Student: How can a small helical binder grip a surface where greasy and aromatic side chains lie among charges of both signs? The target is bacterial lactoylglutathione lyase, and the design is a 69-residue minibinder.

Target sequence: MAKIRHIAIATQDPDKAVEFYKSAFGFRELRKLDNERARGYFLTDGSINIALLKFKTDQLGKGLDYVGLHHFGVYTEDADGCVEKVLAMGGEPYVDEMELTPVDDGKYRRPDKFRGHEGIIFDVADKPWPGTEEYDRA

Starting binder: SELEELEDEMRSLNALYLRYVKSGNDEAAKAIRKLLYRKAEEYEDLARENGIDEMEIDFVVNDFGLRSF

In silico complex, binder last:
Amino acid sequence: MAKIRHIAIATQDPDKAVEFYKSAFGFRELRKLDNERARGYFLTDGSINIALLKFKTDQLGKGLDYVGLHHFGVYTEDADGCVEKVLAMGGEPYVDEMELTPVDDGKYRRPDKFRGHEGIIFDVADKPWPGTEEYDRA
Amino acid sequence: SELEELEDEMRSLNALYLRYVKSGNDEAAKAIRKLLYRKAEEYEDLARENGIDEMEIDFVVNDFGLRSF
Repeated sequence: MAKIRHIAIATQDPDKAVEFYKSAFGFRELRKLDNERARGYFLTDGSINIALLKFKTDQLGKGLDYVGLHHFGVYTEDADGCVEKVLAMGGEPYVDEMELTPVDDGKYRRPDKFRGHEGIIFDVADKPWPGTEEYDRA
Repeated sequence: SELEELEDEMRSLNALYLRYVKSGNDEAAKAIRKLLYRKAEEYEDLARENGIDEMEIDFVVNDFGLRSF
């Protein structure tokens, strides 16, 4: 059974968002980021990796001012089998505009990302997100 | 530091990769991405030798879209 291990939230003020969730819920900050795709923070509650991001690319097609759920991610040891089921159910592979040429899969690969039912975006991964139990065991 | 030099090289390669992607030059983009993979392996090896935390290594590599998160 795949397990939810990642949630990405689009926000216009990641600095205030991180302070809110750390103060209200005691989430632990894992890392700041500022790259070509987004600026913000990774947090954890010990079970779920949470990204609070102001996006620099309009990946959802809803504009850069969108606030809300951006995507979620599931962890599974059988990612290939999970992907086959996603495709069989009508999910479509999604490719981020900023990293858009498929390249050799070598040691490194992009997450398997999809648009599912009603266009909801999710990751399927057999590599655990930082701040989760599976990551700590690895 | 040597780690900072490797990170700067990775950043430069990624910037060039993104330029080729935007211009539609897929052949050049793929070539640069392979160079970025090799540089990322050098970064990881050196970072581990210097005792850098594995989580930080994963986040650095993820900044270039080379990790699954």

Tutor: It has to cover nonpolar surface while finding partners for any polar groups it buries. All structures and outcomes here are computed, not measured, so real binding may differ.

Student: What happens with E41Y?

Tutor: Binder Glu41, in helix 2, rests against target Lys107 and Tyr108. Predicted affinity is essentially unchanged. Tyrosine keeps both contacts and hydrogen-bonds to target Asp105, apparently for little gain, so the starting design stays.

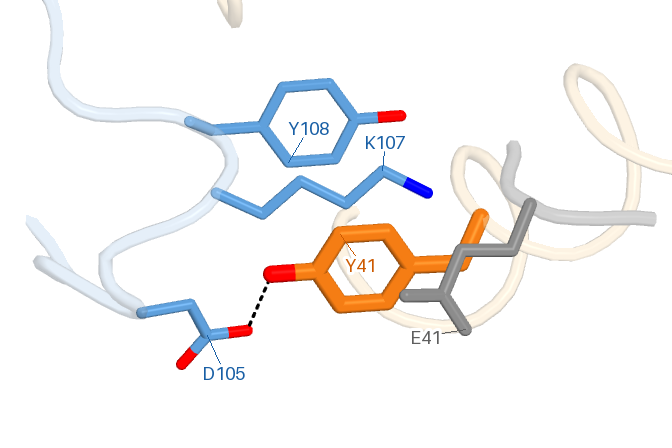
E41Y beside target Asp105, Lys107 and Tyr108, with the old side chain gray, the new one orange and target residues blue. In every panel, a dashed line is a polar contact in that particular model; the text counts only contacts that most of the models share.

Student: And K34E with D63N?

Tutor: Binder Lys34, in helix 2, has no lasting partner, while Asp63, in helix 3, forms a salt bridge with target Arg31 and a hydrogen bond with Asn35. Predicted binding is far weaker. No reliable placement emerges. Losing the charge facing Arg31 may be responsible, but K34E could contribute.

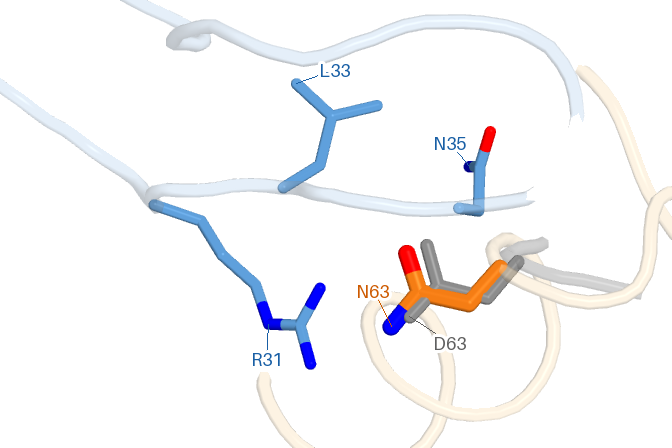
D63N laid onto the earlier design's pose, near target Arg31, Leu33 and Asn35.

Student: What about K22R with V61L?

Tutor: Binder Lys22, in helix 1, grazes target Met98, and Val61, in helix 3, lies against target Tyr108. Computed binding goes up, making this the best design so far, and both mutations carry forward. Arg22 has no steady partner and Leu61 only brushes Tyr108. Elsewhere, binder Arg67 gains a hydrogen bond to the backbone of target Pro128. The mutated residues' contacts don't explain the gain.

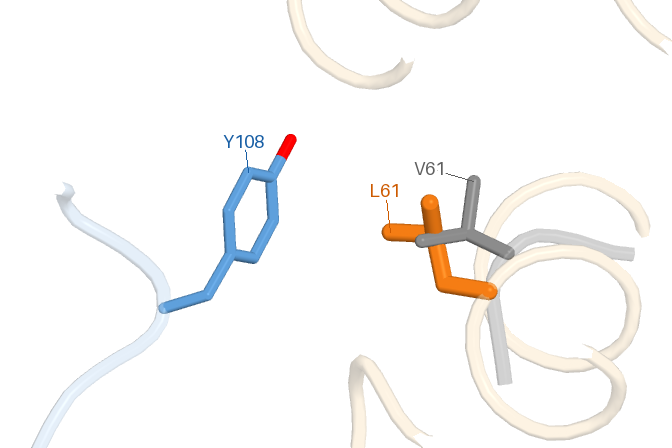
V61L beside target Tyr108.

Student: On that background, what do E54W and F69V do?

Tutor: The backbone of binder Glu54, in helix 3, hydrogen-bonds to target Tyr135. Phe69, ending the binder's tail, nestles against target Phe42, Trp129 and Pro130, with backbone bonds to His71 and Lys113. Predicted affinity is much lower. Trp54 keeps its backbone bond, but Val69 no longer reaches Trp129, and binder Asp63 loses its salt bridge. Valine may be too small, though the two effects can't be separated.

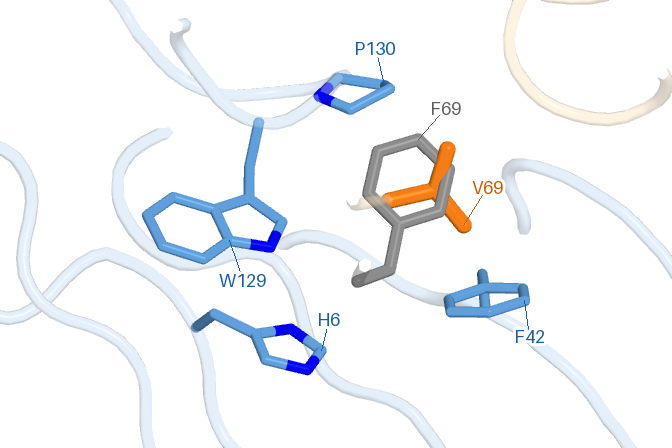
F69V among target His6, Phe42, Trp129 and Pro130.

Student: How does D58L with F69S fare?

Tutor: Binder Asp58, in helix 3, touches and hydrogen-bonds to target Tyr135, while Phe69 occupies that aromatic patch. Computed binding drops steeply, leaving no dependable bound arrangement. Removing either a hydrogen-bonding group or a large ring could account for it.

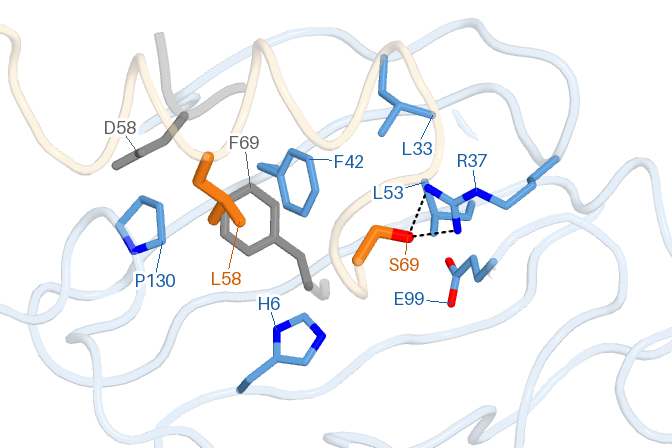
F69S and D58L, with target residues including Arg37, Phe42 and Pro130.

Student: What comes of Y37A with A40V?

Tutor: Both sit in binder helix 2 against target Tyr108, and Tyr37 also meets target Val103. This mutant has weaker predicted binding. Ala37 scarcely reaches Tyr108, Val40 makes no steady contact, and binder Glu44 loses its salt bridge to target Lys107. The helix probably fits this target loop less closely.

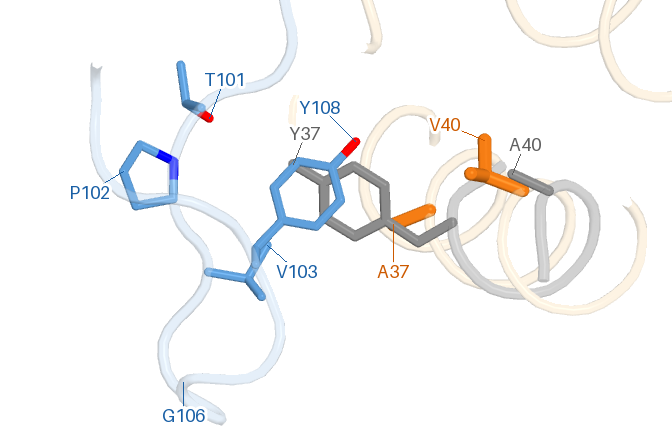
Y37A and A40V beside target Thr101, Pro102, Val103, Gly106 and Tyr108.

Student: And R67S alone?

Tutor: Arg67, in the binder's tail, makes that hydrogen bond to the backbone of target Pro128. Predicted affinity falls sharply, and the binder's position becomes uncertain. Serine is presumably too short to replace arginine as the donor.

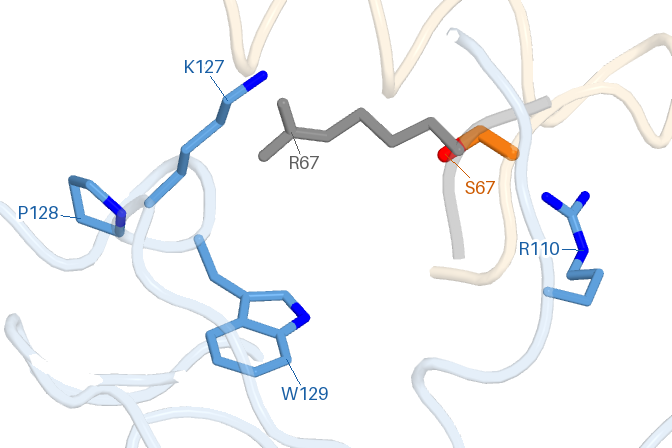
R67S near target Arg110, Lys127, Pro128 and Trp129.

Student: What does F59I do?

Tutor: Binder Phe59, in helix 3, sits among target Leu30, Arg31, Phe42 and Pro130. With isoleucine, predicted binding is much weaker. Ile59 touches only target Arg31 and Leu33, and binder Glu54 and Met55 lose their backbone bonds to target Tyr135. New salt bridges to target Lys127 don't compensate. A branched side chain seemingly cannot fill the space of a flat ring.

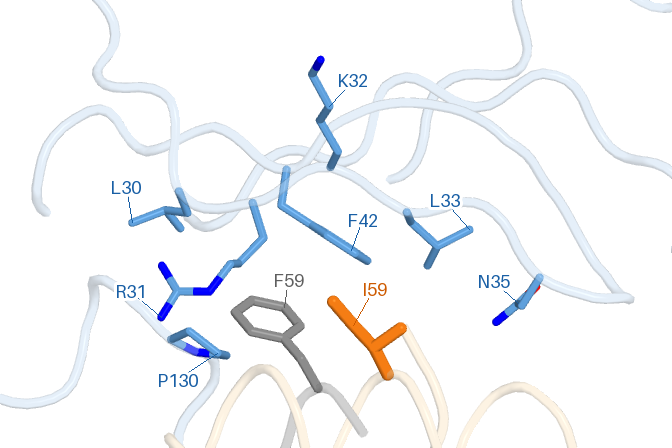
F59I with target residues including Leu30, Arg31, Leu33, Phe42 and Pro130.

Student: How about R22E with F69M?

Tutor: Binder Arg22 has no regular partner, and Phe69 lies against target Phe42, Trp129 and Pro130. Computed binding goes down. Met69 keeps those neighbors but loses the backbone bond to target Lys113. Glu22 remains unengaged, and binder Tyr37 and Ala40 leave target Tyr108. Flexible methionine may imitate the ring imperfectly, although the charge reversal could also matter.

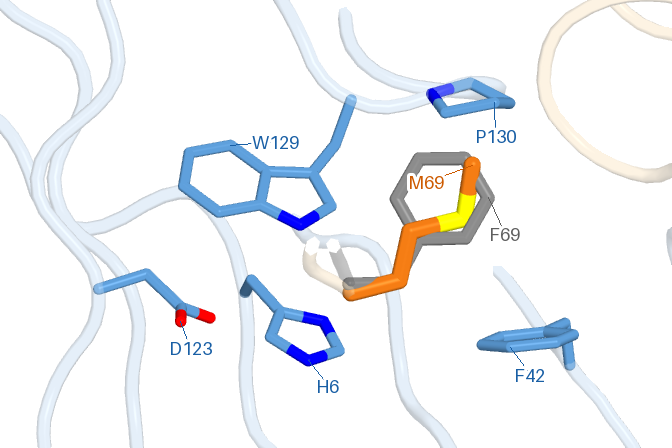
F69M among target His6, Phe42, Asp123, Trp129 and Pro130.

Student: What if A40V comes by itself?

Tutor: Binder Ala40 lies against target Tyr108. Predicted affinity is lower. Val40 holds no steady contact, binder Leu66 loses Tyr108, and Tyr37 loses target Val103. The extra bulk probably disturbs a close fit, which may explain some of the loss when it accompanies Y37A.

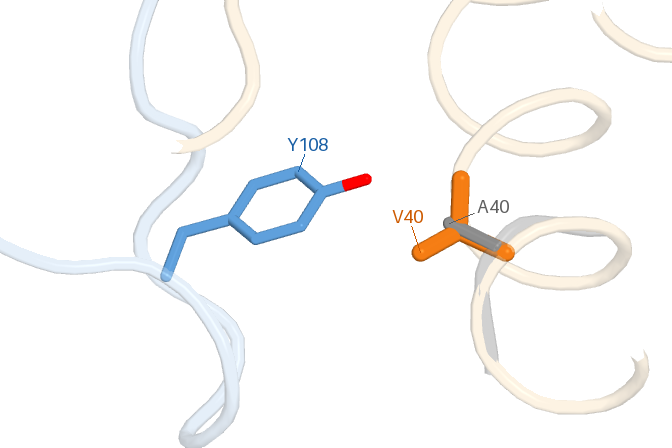
A40V beside target Tyr108.

Student: And L66K with R67K?

Tutor: In the binder's tail, Leu66 leans on target Tyr108 and Arg67 bonds to target Pro128. Predicted binding weakens greatly. The binder shifts, Lys66 just skims target Leu100, and Lys67 finds no lasting partner. Positive charge alone may not replace arginine, or a charge at 66 may be unwelcome.

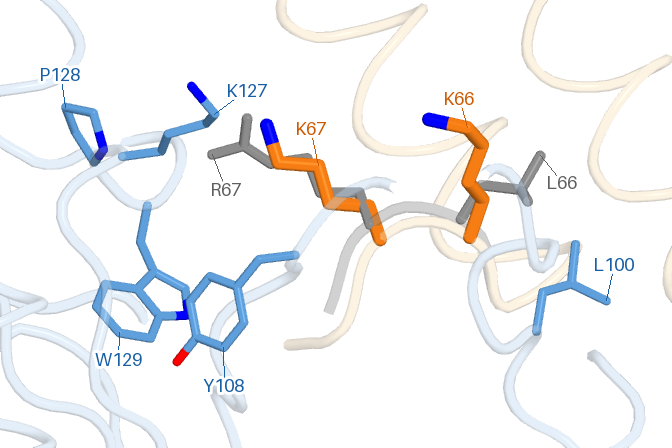
L66K and R67K near target Leu100, Tyr108, Lys127, Pro128 and Trp129.

Student: What follows from E56W?

Tutor: Binder Glu56, in helix 3, forms a salt bridge with target Arg31. Computed binding goes down a long way. The binder repositions, with Trp56 against target Pro130 and Glu133 and hydrogen-bonded to the latter, while binder Leu18 leaves target Glu36 and Met98. The salt bridge may help to hold the original alignment.

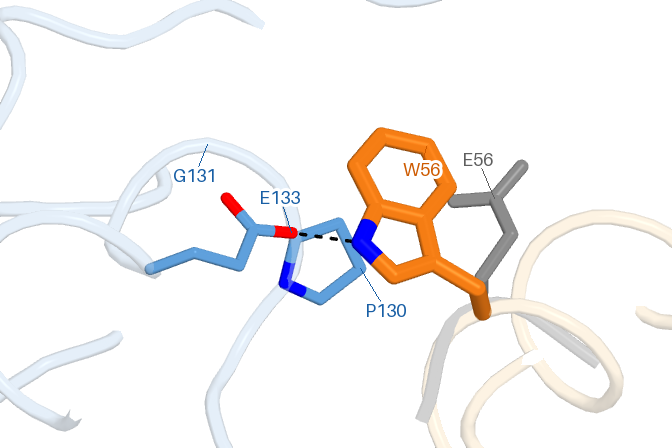
E56W, with the old binder laid onto the new pose, near target Pro130, Gly131 and Glu133.

Student: What about F59H?

Tutor: Binder Phe59 again starts among target Leu30, Arg31, Phe42 and Pro130. Histidine gives far lower predicted affinity and no trustworthy placement. Taken with isoleucine, this suggests the site needs a side chain that is large, flat and nonpolar at once.

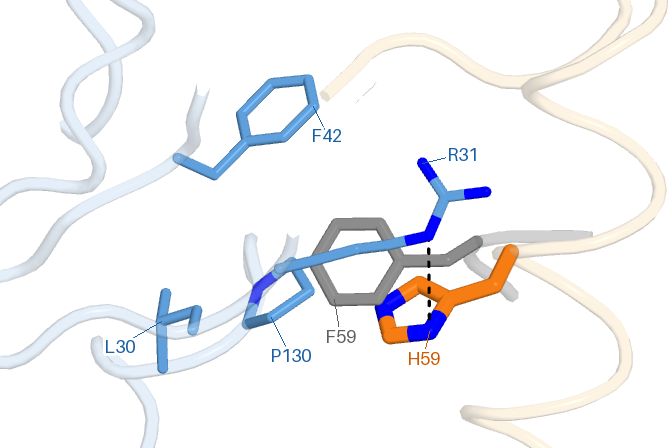
F59H among target Leu30, Arg31, Phe42 and Pro130.

Student: And R48Q with E56L?

Tutor: Binder Arg48, in helix 2, sits near the like-charged target Lys107, while Glu56 pairs with target Arg31. Predicted binding is far weaker, with no well-defined complex. Any relief from repulsion seems outweighed by the lost salt bridge. That agrees with E56W, though this mutant doesn't isolate the cause.

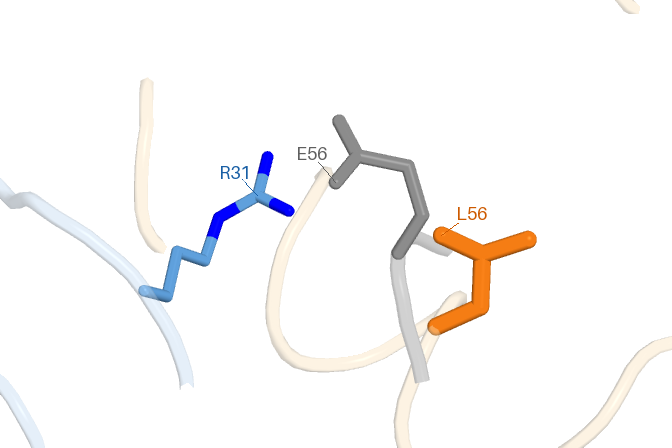
E56L beside target Arg31.

Student: What happens with L66F?

Tutor: Binder Leu66 rests on target Tyr108. Predicted affinity is much higher, so this becomes the best design so far. Phe66 settles against target Thr101. Binder Tyr37 and Ala40 let go of Tyr108, while Tyr17 and Val21 in binder helix 1 meet target Glu97, with Tyr17 bonding to its backbone. The ring probably favors a different fit along this target loop, spreading its benefit beyond one position.

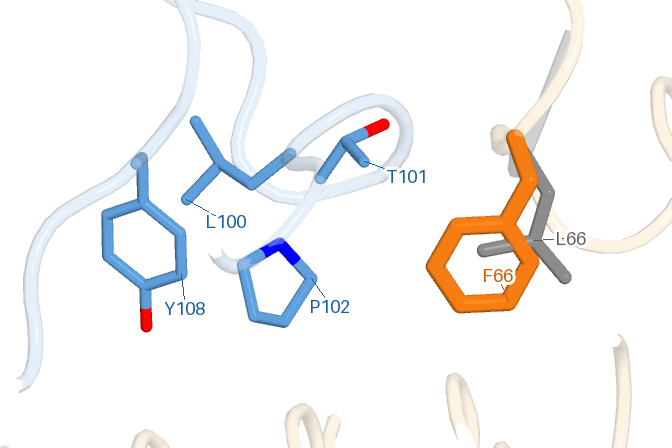
L66F beside target Leu100, Thr101, Pro102 and Tyr108.

Student: With Phe66 kept, what does F69Q do?

Tutor: Binder Phe69 still contacts target Phe42, Trp129 and Pro130. Computed binding goes down. Gln69 retains Phe42 and the backbone bonds, and adds hydrogen bonds to target His6 and Arg37, but loses Trp129 and Pro130. Binder Arg67 also releases target Pro128. The added polar bonds apparently don't repay the lost packing.

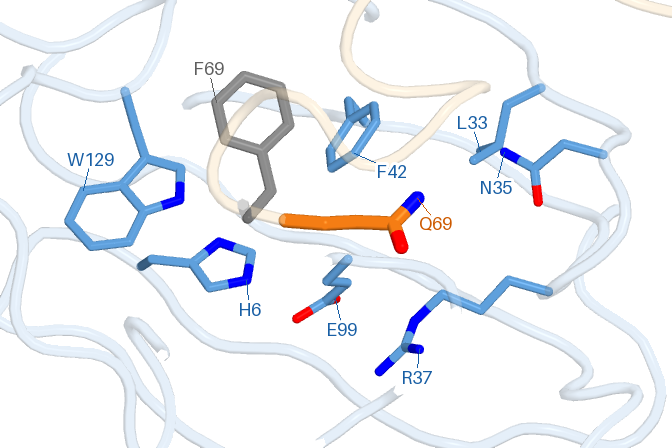
F69Q with target residues including His6, Arg37, Phe42 and Trp129.

Student: And K30L with F66W?

Tutor: Binder Lys30, in helix 2, touches target Gly106, and Phe66 lies on target Thr101. The pair makes predicted binding much weaker. Leu30 has no steady partner, Trp66 merely brushes target Leu100, and binder Tyr17, Arg33 and Tyr37 lose contacts along the same loop. Tryptophan may be too bulky, but K30L could share the blame.

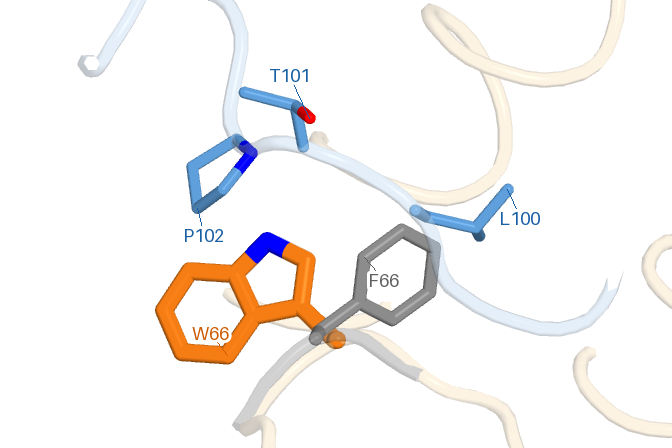
F66W beside target Leu100, Thr101 and Pro102.

Student: Which design comes out best overall?

Tutor: The one carrying K22R, V61L and L66F, with a confidently modelled interface and far higher predicted affinity than the start.

Final binder: SELEELEDEMRSLNALYLRYVRSGNDEAAKAIRKLLYRKAEEYEDLARENGIDEMEIDFVLNDFGFRSF

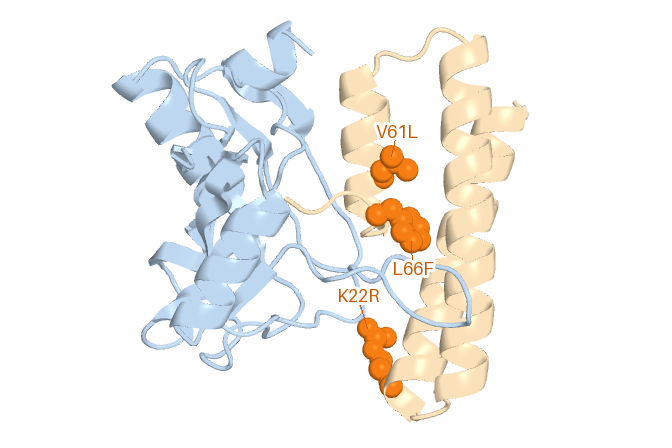
The whole final complex, with the target pale blue, the binder pale orange and the side chains changed by K22R, V61L and L66F as orange spheres.

Student: So what does this target want from a binder?

Tutor: The predictions favor phenylalanine at three binder positions: 59 against target Leu30, Arg31, Phe42 and Pro130; 69 against target Phe42, Trp129 and Pro130; and 66 against target Thr101. Around these rings they favor Glu56, and probably Asp63, facing target Arg31, plus Arg67 reaching the backbone of target Pro128. Binder Met55 and Asp58 meet target Tyr135, and binder Tyr17, Arg33 and Tyr37 line the target loop from Glu97 to Pro102, though no mutant tests these singly.

They disfavor smaller or more polar replacements at 59 and 69, removing the acid at 56, and shortening 67. Alanine is preferred to valine at 40, at least while it faces target Tyr108. Lysine and tryptophan at 66 also look unfavorable, though each appears only with another mutation. In these models, extra hydrogen bonds or salt bridges do not make up for losing a well-fitted ring.